# Mutating a nanobody against acyl-CoA thioesterase

The target is acyl-CoA thioesterase: MNLEEKIQNSETHVFKVVFPKITNHHNTMFGGTVMEMMDEVAFMTATRFSRKRIVTVSSDKIDFKKPIPSGTLVELIGSIKHVGNTSVKVHVDIFTEKMYQEGRDLAVSGEFTLVSVDENGKPVSIK

The starting nanobody, numbered sequentially rather than by an antibody scheme: QVQLQESGGGLVQPGGSLRLSCAASGFTFSASFMSWVRQAPGEGREWVSSIVAKNGNAYYADSVKGRFTIARDNVKNTLYLLMDSLKSDDTAVYYCARVDLEGDEPYSSWGQGTQVTVSS

Predicted starting complex, target first:
Amino acid sequence: MNLEEKIQNSETHVFKVVFPKITNHHNTMFGGTVMEMMDEVAFMTATRFSRKRIVTVSSDKIDFKKPIPSGTLVELIGSIKHVGNTSVKVHVDIFTEKMYQEGRDLAVSGEFTLVSVDENGKPVSIK
Amino acid sequence: QVQLQESGGGLVQPGGSLRLSCAASGFTFSASFMSWVRQAPGEGREWVSSIVAKNGNAYYADSVKGRFTIARDNVKNTLYLLMDSLKSDDTAVYYCARVDLEGDEPYSSWGQGTQVTVSS
């Protein structure tokens, strides 16, 4: 499988419902929970691309465009945007969607840097 | 310009301890994936330890687990290696290195190294 095919096949879609227990007193999702979910999707995307052990090193360009209300559907989409020697950059979008109406809005986007490692945590080639 | 400056090496007896430091500048240290790598005379480079910026998770080669501790201070932009129970096999030049998160090399930056010599 060539590099472009591996990138395409690694694209990851996760759907969730936003329940009140993960929202603040304004009935929107906690920012920390948003980051955790995005990191998880980035991890899955990098793992499906490489089939190597992966650690998240950093996040950048996180843009909270809209709050994520309780009672909505969310779709997280992770996609590979760059492949280095030992690392990948994964772009993660979160779309919100109302339960009973068509359409979705981009609520959050960000970029995650992840590194492939061996059993001990030594940085190794991801290719 | 990226700079990494190691210090704290020296001569120590077997069973002794040392603390290595690496002063970093010219990049966002708090977002970096940092490693210690050593090179004994006549040998290739050996990965020793790494520490992740995001959550501070640390990783160690089997040869140093339980004896060495990697740490970072993101306020002082300094990487540390605390070495306990030193053995003659730990004699090497120790390098601070930044994992390449962008390009085609395993490491994007290296320090000049600091000598650690363990002998009686």

All structures and changes in binding described here come from computation, not experiment.

## Round 1: V99I

V99, in the nanobody's CDR3 loop, rests against target P123. Isoleucine leaves predicted binding about the same, so the starting design remains the baseline. I99 still meets P123, and its extra methyl group finds no new partner.

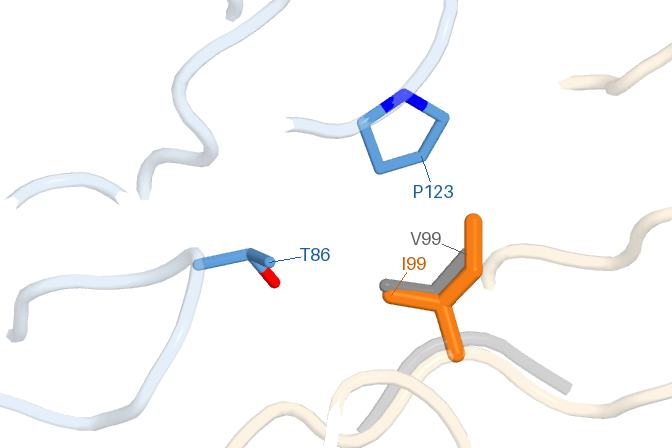
V99I beside T86 and P123, with the old side chain gray, the new one orange and target residues blue. Only one of the repeated predictions is pictured each time, with dashes for its possible hydrogen bonds; the discussion ignores those that don't recur across predictions.

## Round 2: F33M/D104G

F33 in CDR1 covers a nonpolar target patch of V55, V57, V115, V117 and P123, while D104 in CDR3 has a backbone hydrogen bond with target N85. Predicted binding holds level, and neither mutation is kept. M33 gives up V55 and V117, and G104 only grazes N85. A new main-chain hydrogen bond between binder A53 and target V57 may compensate.

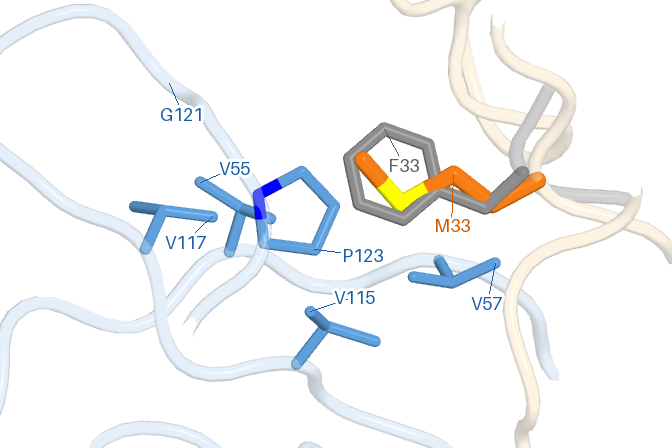
F33M with target V55, V57, V115, V117, G121 and P123.

## Round 3: Y59F

Y59 in CDR2 lies against target loop residues N120 and G121. Removing its hydroxyl has no clear effect on predicted binding, and the baseline stands. Phenylalanine keeps these contacts, suggesting that the hydroxyl adds little.

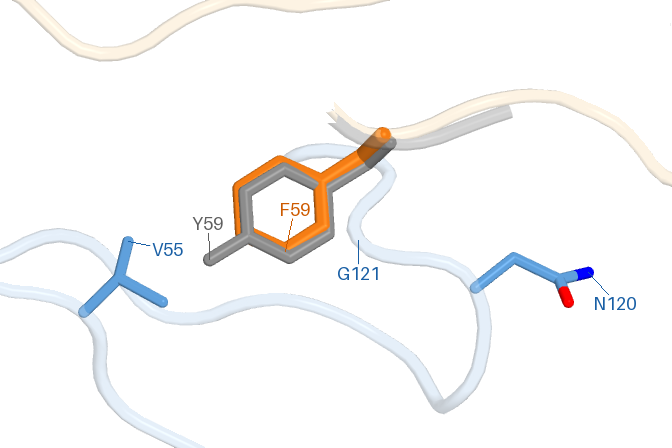
Y59F with target V55, N120 and G121.

## Round 4: Y107L

Y107 in CDR3 only brushes target P123. Leucine is predicted to diminish binding and is dropped. L107 has no lasting target contact, and binder L101 and E102 rearrange theirs, with L101 leaving target T113. The tyrosine may therefore support the shape of CDR3.

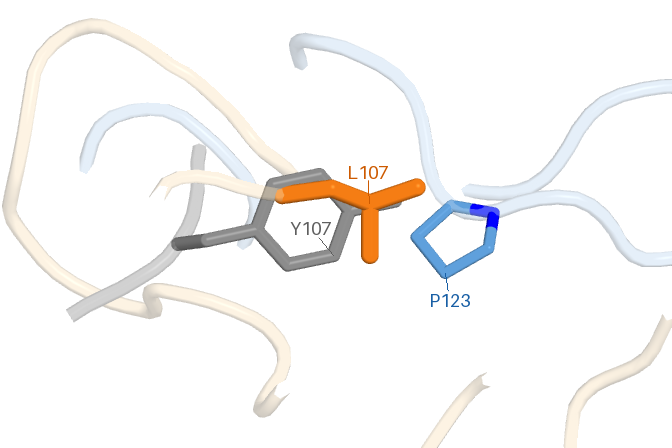
Y107L beside target P123.

## Round 5: F33W

This mutation enlarges the binder ring that covers the target's valine patch. Predicted binding is much weaker, so phenylalanine stays. The variant cannot be placed reliably on the target, leaving no contacts to interpret, though the indole may simply be too bulky.

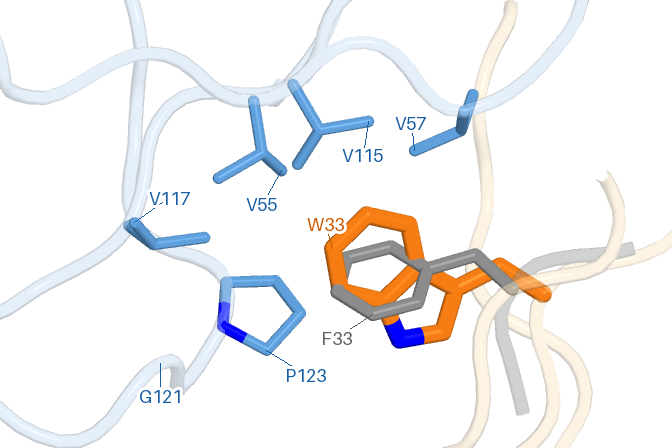
F33W with target V55, V57, V115, V117, G121 and P123.

## Round 6: P106V

P106 in CDR3 makes glancing contact with target N85 and T86. Valine is predicted to boost binding and enters the baseline. V106 settles against target P123, and binder E105 gains a backbone hydrogen bond with T86. Removing proline's constraint plausibly lets the loop fit better, outweighing losses that include the salt bridge from binder K54 to target D39.

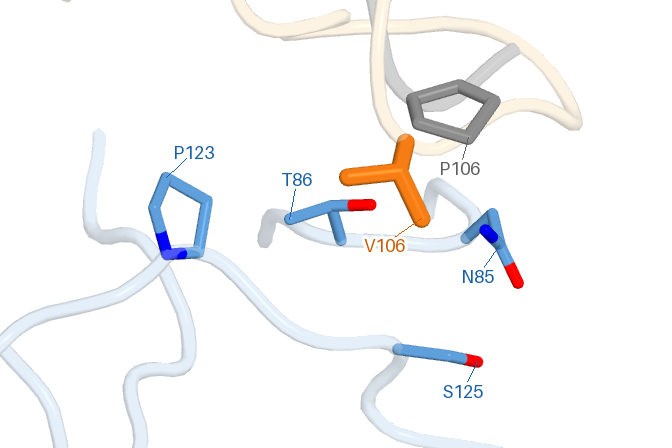
P106V with target N85, T86, P123 and S125.

## Round 7: Y59S

Binder Y59 now leans on target G121. With serine, predicted binding is essentially unchanged, and tyrosine is retained. S59 still reaches G121, and binder K54 regains its salt bridge, so the ring seems dispensable.

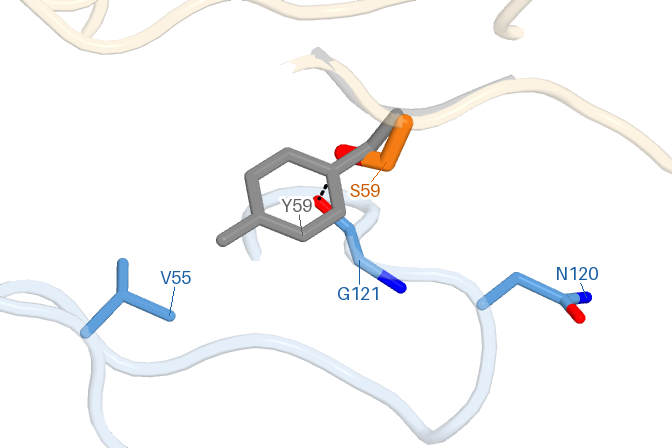
Y59S with target V55, N120 and G121.

## Round 8: V52E/V99T

V52 in CDR2 touches target V57, and binder V99 sits against target V115 and P123. Together the mutations are predicted to diminish binding sharply and are discarded. No dependable bound structure emerges. Burying a charge or a hydroxyl against nonpolar residues is probably costly, but neither mutation can be blamed separately.

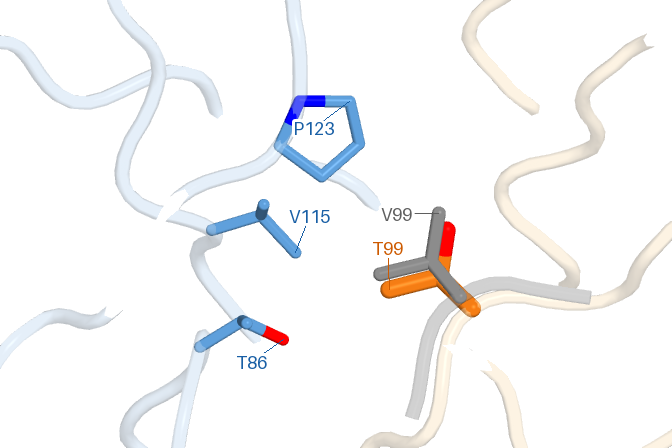
V99T with target T86, V115 and P123.

## Round 9: F33M/D100N

Binder F33 spans the valine patch, while D100 in CDR3 skims target T86 and S87. The pair makes little difference to predicted binding and is not adopted. N100 remains peripheral. M33 again covers less of the patch while binder A53 bonds to the backbone of target V57, perhaps an even trade.

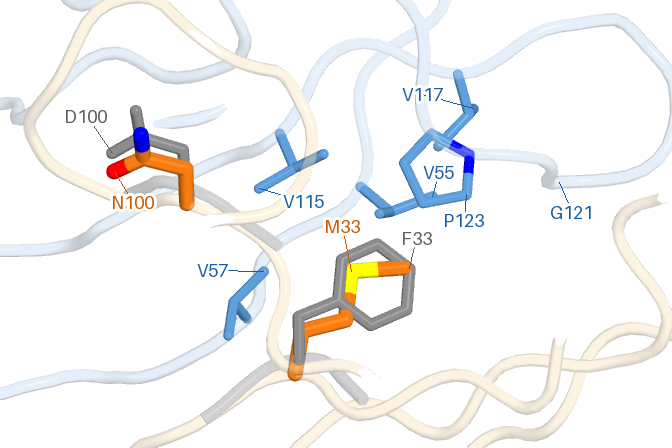
F33M/D100N with target V55, V57, V115, V117, G121 and P123.

## Round 10: G103S

G103 in CDR3 shares a main-chain hydrogen bond with target N85. Serine makes predicted binding far weaker, so glycine stays. That bond survives, but binder V99 loses target V115, and binder E105 loses its bond to target T86. The loop may need a backbone conformation that glycine adopts more easily.

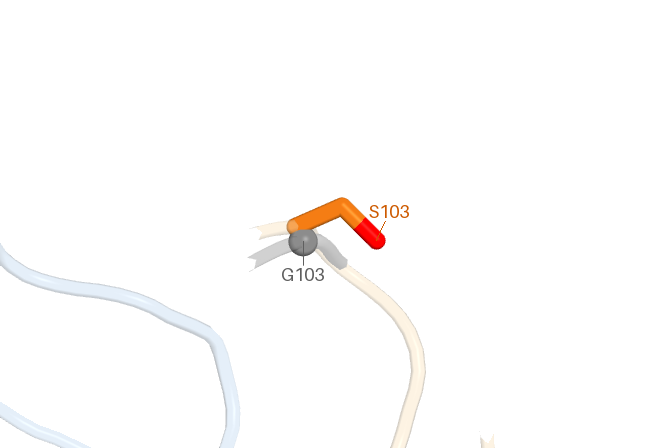
G103S, with no target residue near enough to be drawn.

## Round 11: Y107R

Arginine replaces the binder tyrosine at the fringe of target P123. A large loss of binding is predicted, and the mutation is rejected. The complex is too uncertain to show why, although the result fits the structural role for tyrosine suggested by Y107L.

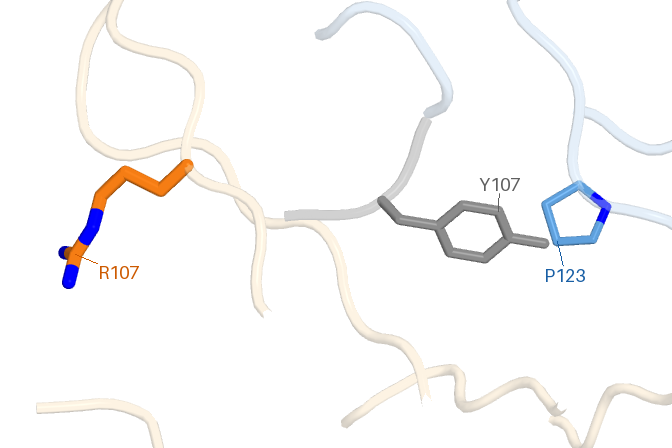
Y107R overlaid on the baseline's pose, beside target P123.

## Round 12: F33M/E105D

Binder F33 lies on the valine patch, and E105 in CDR3 has backbone hydrogen bonds with target N85 and T86. Predicted binding is stronger, and both mutations join the baseline. M33 touches target V57, V115 and P123, while D105 keeps the T86 bond. Binder A31 and A53 gain backbone hydrogen bonds with target S58 and V57, respectively, and binder K54 recovers its salt bridge. Earlier pairs containing F33M are neutral, so the shorter acid or the combination may matter, but this round does not separate them.

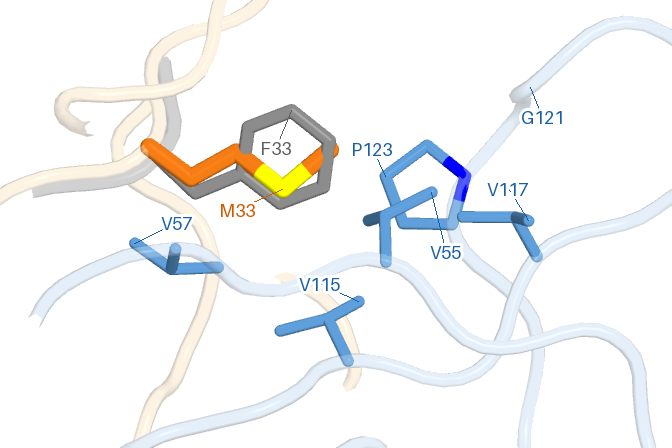
F33M with target V55, V57, V115, V117, G121 and P123.

## Round 13: S35G

S35 in CDR1 lies just within reach of target P123. Glycine is predicted to diminish binding and is set aside. G35 makes no persistent contact, and binder A31 loses its bond to target S58. Serine may help hold CDR1 in position.

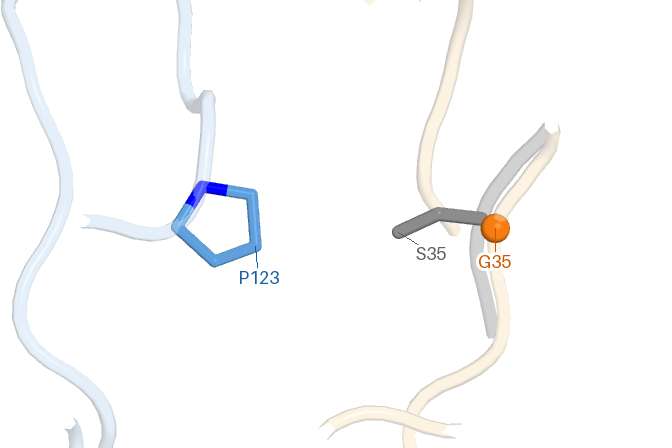
S35G beside target P123.

## Round 14: A53V

A53 in CDR2 pairs its backbone with that of target V57. Valine gives stronger predicted binding and is carried into the baseline. V53 has no stable target contact, and binder A31 and K54 lose their polar links, while binder M33 now reaches target V55. Better seating on the patch is possible, but the contacts do not clearly explain the gain.

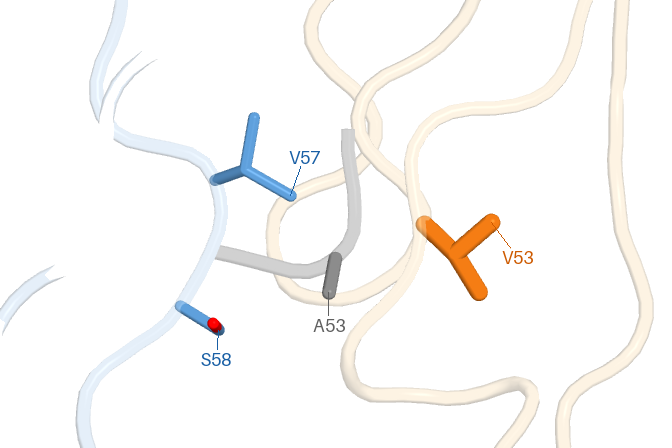
A53V with target V57 and S58.

## Round 15: D105E

Binder D105 has a backbone hydrogen bond with target T86. Restoring glutamate neither boosts nor diminishes predicted binding appreciably, so aspartate remains. E105 bonds to both N85 and T86, and side-chain length appears unimportant in this background.

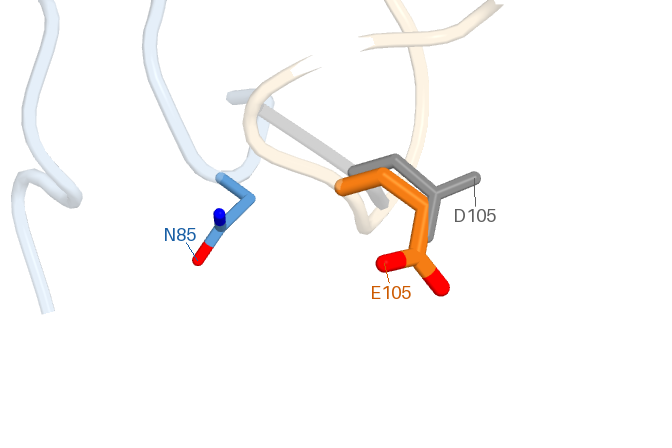
D105E beside target N85.

## Round 16: M33I

Binder M33 stretches across target V55, V57, V115 and P123. Predicted binding is weaker with isoleucine, and methionine is kept. I33 touches only V57, probably because its shorter, branched side chain cannot span the patch.

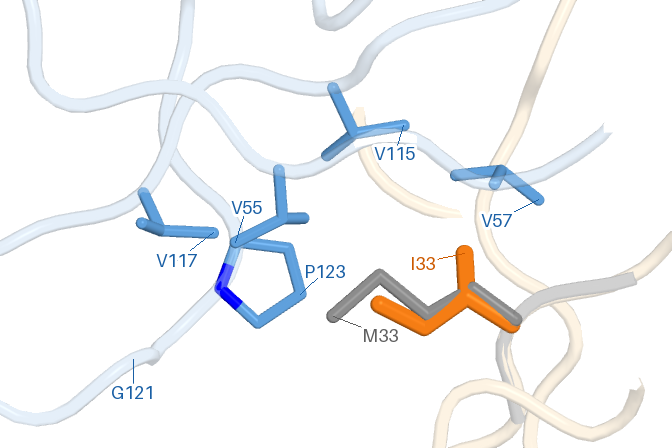
M33I with target V55, V57, V115, V117, G121 and P123.

## The combined design: F33M/A53V/E105D/P106V

The best design is predicted to bind much more strongly than the starting nanobody, and its interface is modelled with confidence.

Its sequence: QVQLQESGGGLVQPGGSLRLSCAASGFTFSASMMSWVRQAPGEGREWVSSIVVKNGNAYYADSVKGRFTIARDNVKNTLYLLMDSLKSDDTAVYYCARVDLEGDDVYSSWGQGTQVTVSS

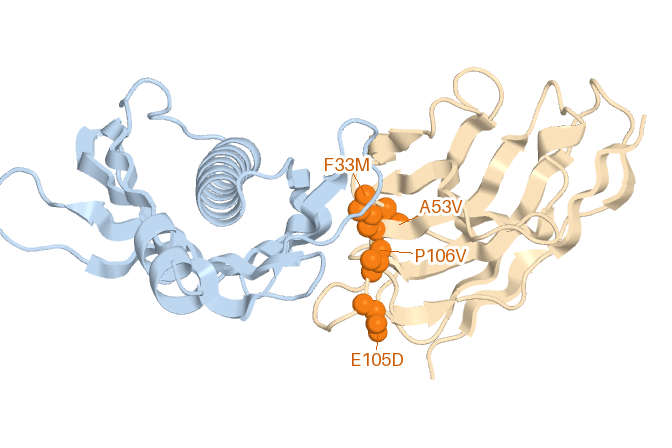
The whole final complex, with the target pale blue, the binder pale orange and the mutated side chains as orange spheres.

## What this target wants from a binder

The predictions favor nonpolar side chains over the target's V55, V57, V115 and P123, supplied by binder M33, V52, V99, L101 and V106. Position 33 appears to need reach without excess bulk: methionine or phenylalanine, rather than isoleucine or tryptophan. Position 99 accepts valine or isoleucine, and 106 favors valine over proline. Binder W47, never varied, covers the target loop from N120 to P123, while position 59 tolerates an aromatic ring or serine.

The modelled polar contacts center on CDR3, which makes backbone hydrogen bonds with target H82, N85, T86 and S87, and a salt bridge from binder E102 to target K89. Either acid serves at binder position 105. The salt bridge to target D39 does not track predicted binding.

The predictions also favor valine at binder position 53 and keeping S35, G103 and Y107, which may shape the loops more than they grip the target. They argue against replacing these residues, and against making binder positions 52 and 99 polar together.